# Nanobody design against a Vulcanisaeta protein

The target is a nucleotidyltransferase domain-containing protein from Vulcanisaeta.

Target sequence: MNIEEVILEATKIVTPSPEEKVKVMNVANDILKLLTSELLKRNYRNFDVTIQGSVAKDTWLPGDRDIDIFIVLSRDYFNMIKDGSIINDLIGIAVENNINWNIKYAQHPYIQFLIDDFEIDVVPCIRINLVRNH

Starting nanobody, numbered sequentially along the chain: QVQLVESGGGLVQAGGSLRLSCAASGFTFIIIEMAWYRQAPGKEREWVAAIAVKLGPTKYADSVKGRFTISRDNAKNTVYLQMNSLKPEDTAVYYCYVISASEYWGQGTQVTVSA

Folding the sequences together gives this model.
Amino acid sequence: MNIEEVILEATKIVTPSPEEKVKVMNVANDILKLLTSELLKRNYRNFDVTIQGSVAKDTWLPGDRDIDIFIVLSRDYFNMIKDGSIINDLIGIAVENNINWNIKYAQHPYIQFLIDDFEIDVVPCIRINLVRNH
Amino acid sequence: QVQLVESGGGLVQAGGSLRLSCAASGFTFIIIEMAWYRQAPGKEREWVAAIAVKLGPTKYADSVKGRFTISRDNAKNTVYLQMNSLKPEDTAVYYCYVISASEYWGQGTQVTVSA
């Protein structure tokens, strides 16, 4: 294989196919719908579930299965984020839906859903309003 | 003051058993998960087992499944690791790990398994 053929093969590897893009977005949308409906059943209100990271920016690579989802909650939920109650509810959602999961920690605890070869980080956070403009 | 106190380590022959304990105290917030990690000399710290405190599900690394059992005594805020059929490869410092509002690490307890 000459150097031009090596470069061409490397380019194929780093460019995801249209079929792969559709599959990743379908998984992300299914999780958004699941989290939204399950949180509503648990009487959560005033929240948004958003896709973030490389999937949202269309910067991911072929075989990249990392999906970042944020649950953006109103300040009314501050104590429930702080004491871990929301993470326990997310564990319950995973268990009830037969989703494998891990608890992770960065600066705050979060849950990771494991679906097929996808790793979906689900991170609760507080919506921040701009100071002095509101 | 948050404290994690590990105990139960020691020297044991291959095929033997040990029971590790981690007593957690001083937590103001809900404990989400308690886990054990281990670190052998010259290697990175690796996850061994975890228990979701409220709901009870347990998880194990593939290398310890069927040999190790994690459990919790909620009244004592203590997690246990029952280690059976020990192998020399299980030789490591074992660390208690707790996720609450923050993450917390114990100081570690040495487990040495001789051939």

Every structure and binding outcome described here is computed, not measured.

1. What does S102G do in the binder's CDR3 loop? Predicted affinity holds about steady, and the starting design remains the running best. Serine and glycine both only graze the target's Tyr105, so there is little contact to lose.

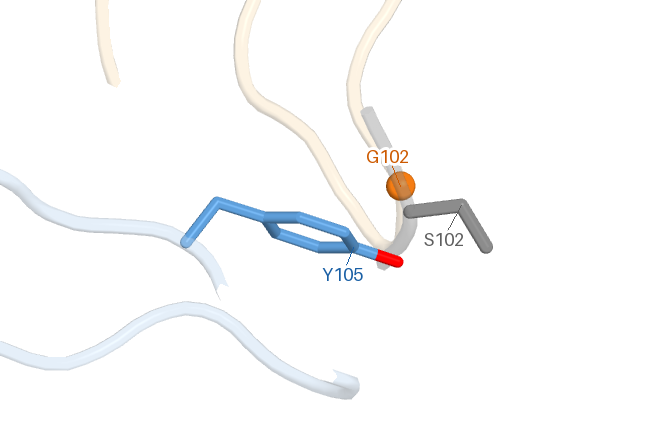
S102G beside target Tyr105, with the old side chain in gray, the new in orange and the target in blue. Dashes in these pictures mark polar contacts in a single prediction; the text follows the consensus of the predictions, so the two can differ.

2. What happens when K59R exchanges one positive residue for another in CDR2? Predicted affinity falls sharply. Binder Lys59 lies against the target's Trp101 and hydrogen-bonds to its backbone and to neighboring Asn102. The mutant cannot be placed reliably, so a poor fit for arginine's broader tip is only a guess.

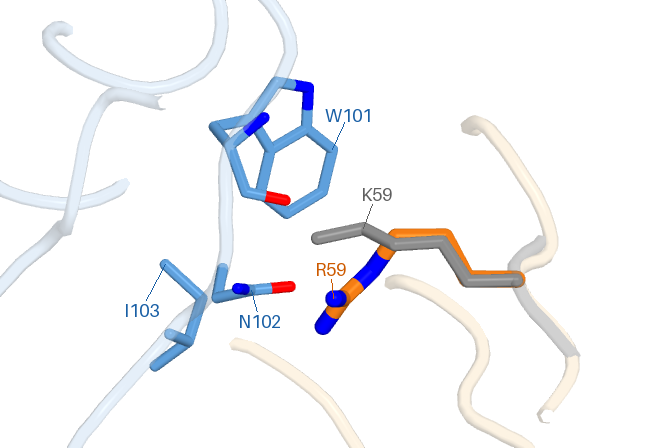
K59R overlaid on the earlier design's pose, with target Trp101, Asn102 and Ile103.

3. How does I30P fare in CDR1? It ranks higher and becomes the running best. Proline rests on the target's Asp83 as isoleucine does, while binder Phe29 loses its contact with that aspartate. The contacts do not explain the gain, though proline may steady the loop.

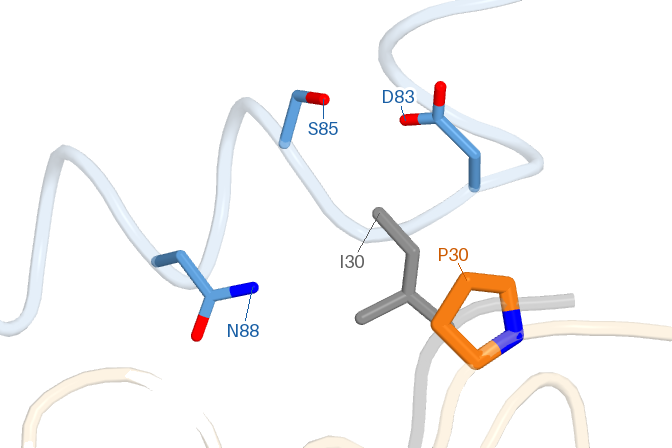
I30P near target Asp83, Ser85 and Asn88.

4. With Pro30 in the binder, what does S102G do? Predicted affinity decreases. Either residue still only brushes the target's Tyr105, which leaves the cause unclear, but a replacement can evidently be neutral in one design and costly in another.

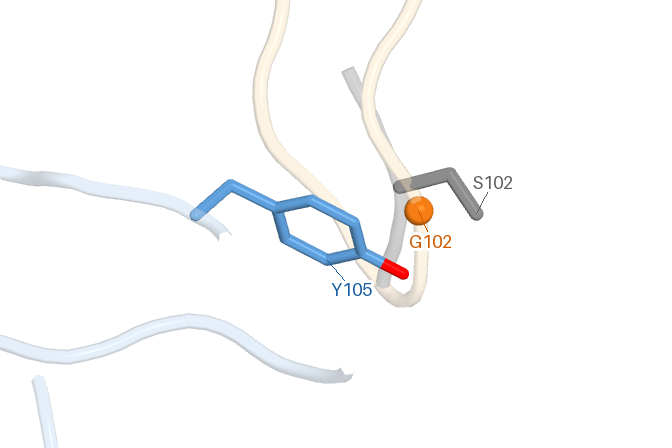
S102G next to target Tyr105.

5. What comes of pairing P30E with K59S? The mutant ranks lower. Glu30 has no lasting contact in place of proline's with target Asp83, and Ser59 keeps hold of target Trp101 but drops the hydrogen bond to Asn102. Binder Glu33, Tyr37 and Trp47 gain hydrogen bonds, while Phe29 and Leu55 lose packing. Extra hydrogen bonds are thus no guarantee, and neither replacement can be blamed alone.

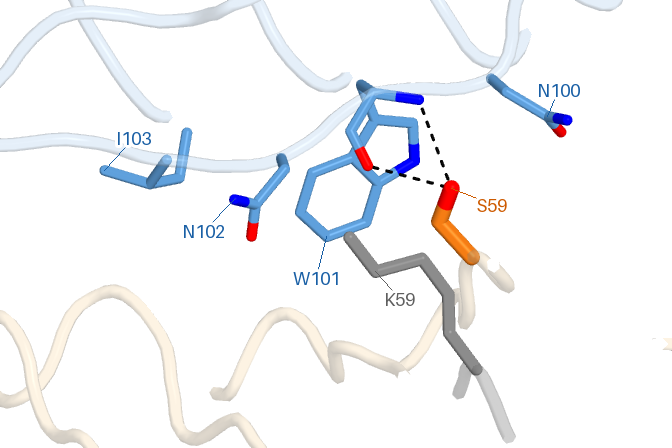
K59S with target Asn100, Trp101, Asn102 and Ile103.

6. What if L55F puts an aromatic ring in CDR2? Predicted affinity falls. Leucine touches Ile91 on the target's helix, and phenylalanine reaches Asn88 and Gly92 as well. The wider contact does not account for the drop; perhaps a rigid ring sits less comfortably there.

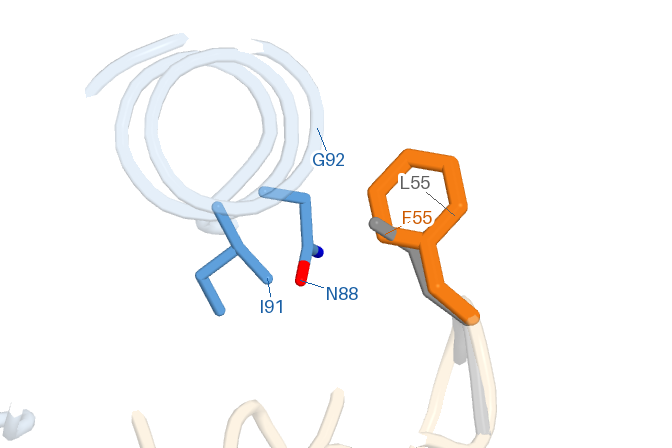
L55F beside target Asn88, Ile91 and Gly92.

7. Where does P57V, in the same loop, leave the design? Predicted affinity rises, and Val57 joins Pro30 in the running best. Both proline and valine lean on the target's Trp101, so any advantage from valine's branched shape or freer backbone is an inference.

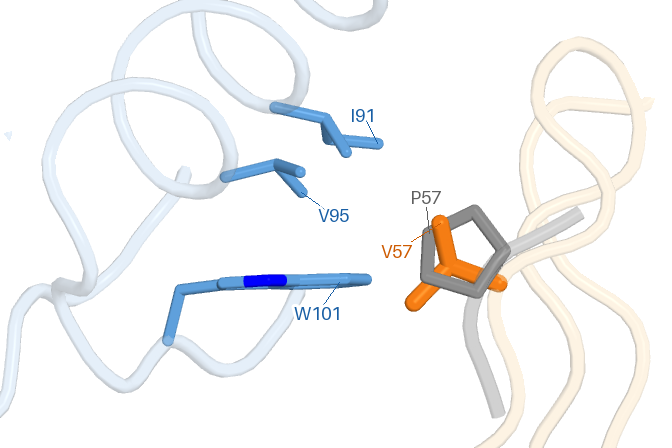
P57V with target Ile91, Val95 and Trp101.

8. What does a negative charge in CDR1, through F29D, bring? The ranking is essentially unchanged, and the running best keeps Phe29. Packing against the target's Lys82 gives way to a salt bridge with it, plausibly an even trade because charged groups must shed water to pair.

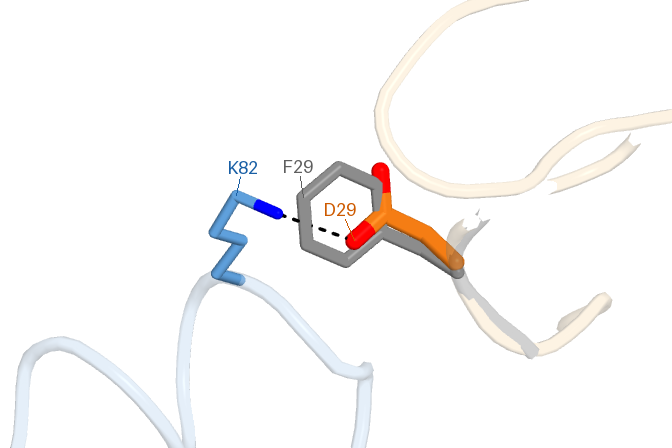
F29D beside target Lys82.

9. How do F29Y and E33L act together? Predicted affinity increases, and both are carried forward. Tyr29 keeps the packing on target Lys82 and adds a hydrogen bond to it. Leu33 covers target Trp101 and Ile103, where glutamate meets only Ile103. Binder Val57 also gains target Val95, and Lys59 moves a hydrogen bond from target Asn102 to Asn100. A hydroxyl near lysine and a leucine on a hydrophobic patch both make chemical sense, but their effects cannot be separated.

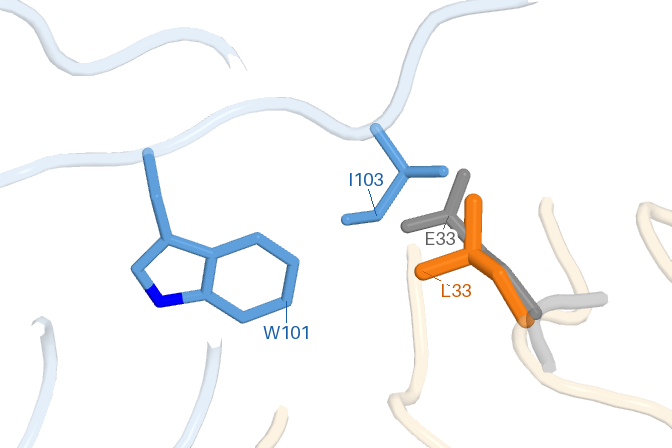
E33L with target Trp101 and Ile103.

10. What does A52P do in CDR2? The mutant ranks far lower. Like alanine, proline touches the target's Ile91 and Trp101, and binder Ile99 even gains contact with target Tyr105. Nothing in these contacts explains the loss, which may come from backbone strain.

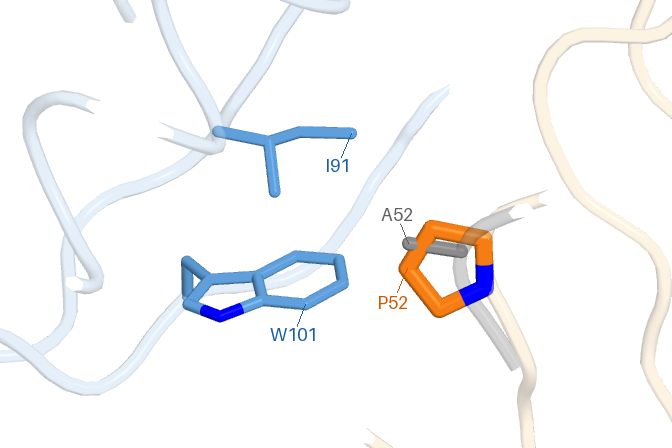
A52P near target Ile91 and Trp101.

11. How does CDR3 respond to S100R? Predicted affinity falls steeply. Both residues merely skim the target's Pro109, but binder Pro30, Ile32 and Ser102 lose their packing on target Asp83, Pro109 and Tyr105, respectively. The long, charged side chain may unsettle CDR1 as well as its own loop.

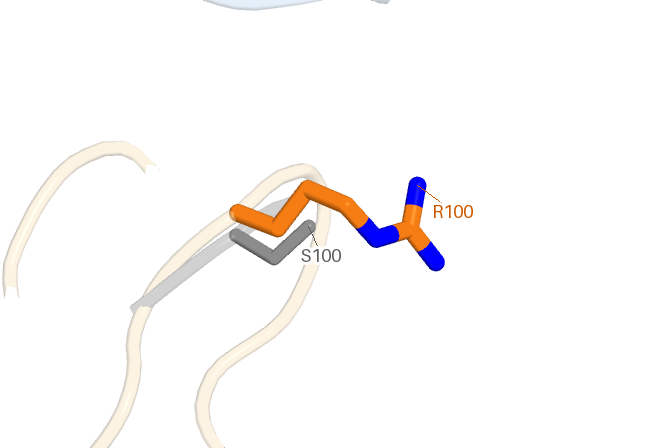
S100R in close-up, with no target residue near enough to draw.

12. What follows when E103L removes a charge from CDR3? Predicted affinity decreases. Glutamate and leucine both lie against the target's Tyr105, so the contacts offer no reason. Facing an aromatic ring does not by itself mean that a position prefers a hydrophobic residue.

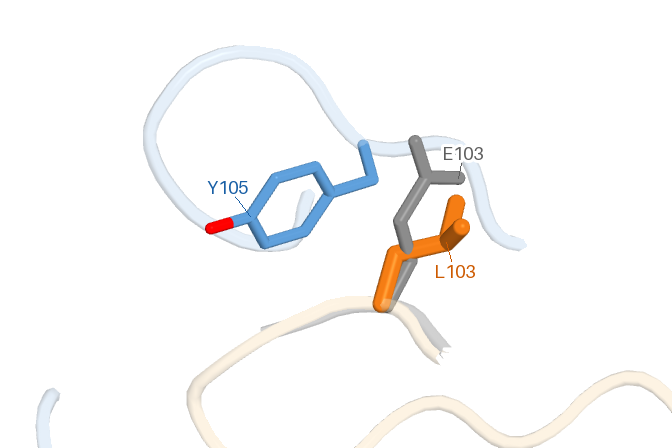
E103L beside target Tyr105.

13. What if P30I restores the binder's original isoleucine? This mutant ranks lower. Ile30 now settles on the target's Ser85, whereas proline sits on Asp83. Proline therefore comes out ahead in two different backgrounds, consistent with a role in shaping CDR1.

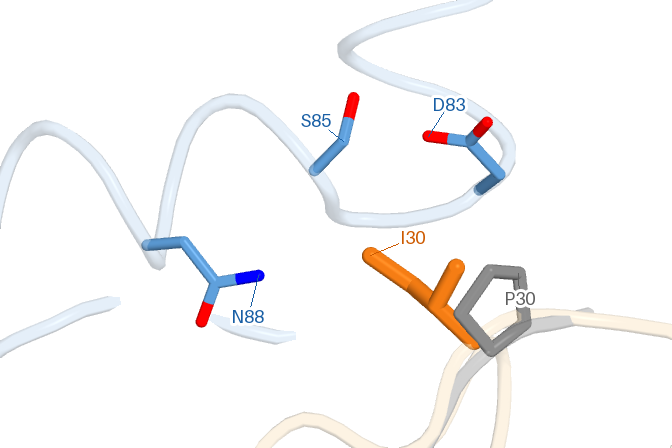
P30I with target Asp83, Ser85 and Asn88.

14. What do Y97P and S102L make of CDR3? Predicted affinity decreases greatly, and no dependable binding pose emerges. In the running best, Tyr97 hardly reaches the target's Tyr105, while Ser102 both presses on it and hydrogen-bonds to it. Proline could distort the loop's base and leucine lacks serine's hydroxyl, so either or both may be responsible.

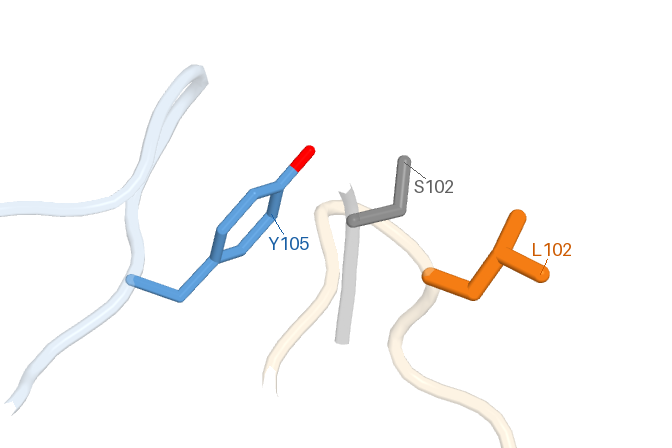
S102L overlaid on the earlier design's pose, with target Tyr105.

15. How does I32F play out in CDR1? It ranks much lower. Isoleucine nestles against the target's Gly84, Ile87 and Pro109, and phenylalanine trades Ile87 for Asp83. Binder Lys54 gains a hydrogen bond to target Ser85, but binder Ala52 and Ser102 lose their packing on target Trp101 and Tyr105. The ring probably fits this hydrophobic spot poorly and shifts the interface.

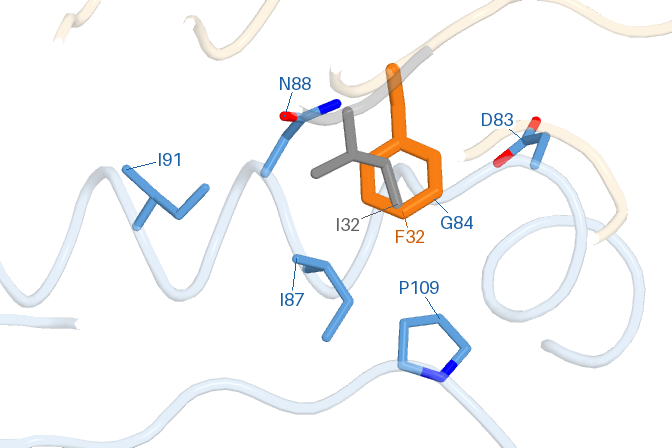
I32F among target Asp83, Gly84, Ile87 and Pro109.

16. What about I32W together with S100T? Predicted affinity falls. Trp32 hydrogen-bonds to the backbone of target Asp83 and Gly84 and reaches Ser85 and Asn88, but leaves Ile87 and Pro109. Thr100, like serine, makes only glancing contact. Binder Ala101 gains packing while Tyr29 and Pro30 lose theirs. Losing target Ile87 echoes I32F, although tryptophan's share of the outcome is uncertain.

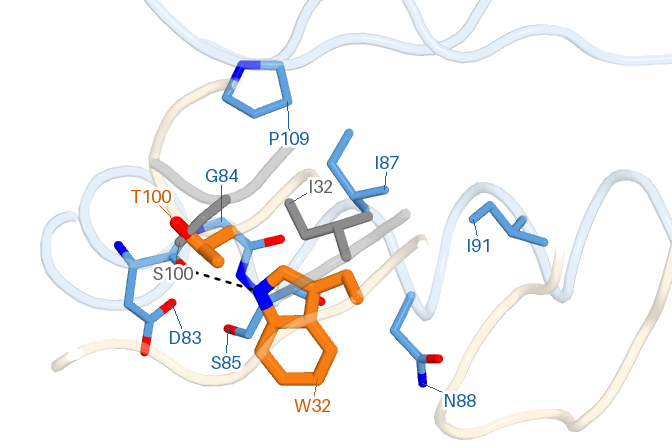
I32W and S100T with target Asp83, Gly84, Ser85, Ile87, Asn88 and Pro109.

17. What happens when Y29F and Y97F each remove a hydroxyl? The fall in predicted affinity is large. Phe29 touches the target's Lys82 and Asp83 but cannot keep the hydrogen bond to Lys82, and Phe97 loses tyrosine's faint contact with target Tyr105. Either hydroxyl could matter, the second perhaps within the nanobody itself.

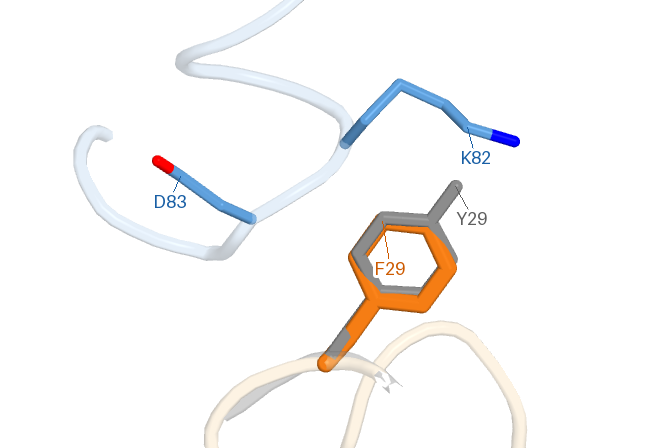
Y29F beside target Lys82 and Asp83.

18. What does P30K do opposite the target's Asp83? The mutant ranks lower. Despite their opposite charges, lysine scarcely meets the aspartate that proline rests against. This again suggests that the position depends more on shape than on charge.

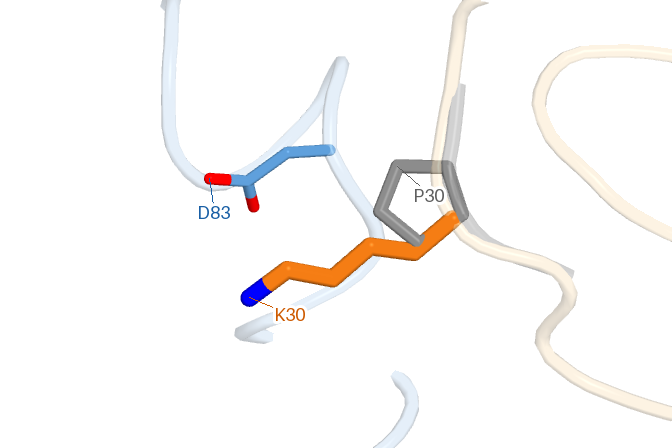
P30K near target Asp83.

The best design overall is mutant 9, which carries F29Y, I30P, E33L and P57V. It ranks far higher than the start, and its interface is predicted with confidence.

Final sequence: QVQLVESGGGLVQAGGSLRLSCAASGFTYPIILMAWYRQAPGKEREWVAAIAVKLGVTKYADSVKGRFTISRDNAKNTVYLQMNSLKPEDTAVYYCYVISASEYWGQGTQVTVSA

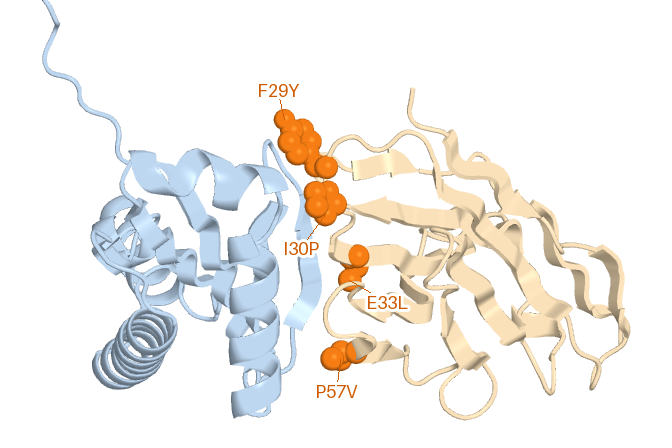
The whole final complex, with the target in pale blue, the binder in pale orange and side chains that differ from the start as orange spheres.

So what does this target want from a binder? The predictions favor compact hydrophobic side chains across its helix and strands. Binder Ile32 covers target Gly84, Ile87 and Pro109, and Leu33 covers target Trp101 and Ile103. In CDR2, Ala52 meets target Ile91 and Trp101, Leu55 meets Ile91 and Val57 meets Val95, while Ile99 in CDR3 spans target Ile103 and Pro109.

Around this core, the favored binder has a rigid Pro30 against target Asp83 and a set of polar side chains. Tyr29 hydrogen-bonds to target Lys82, Lys59 to target Asn100 and the Trp101 backbone, and Ser102 to target Tyr105. Binder Glu103 also rests on that tyrosine, and Lys54 on target Asn88.

The predictions argue against aromatic rings at binder positions 32 and 55, proline at 52, arginine at 59 or 100, leucine at 103 and giving up Pro30. Less certainly, they favor leaving binder Tyr29, Tyr97 and Ser102 alone. Added bulk or extra hydrogen bonds do not appear to pay when the existing packing is disturbed.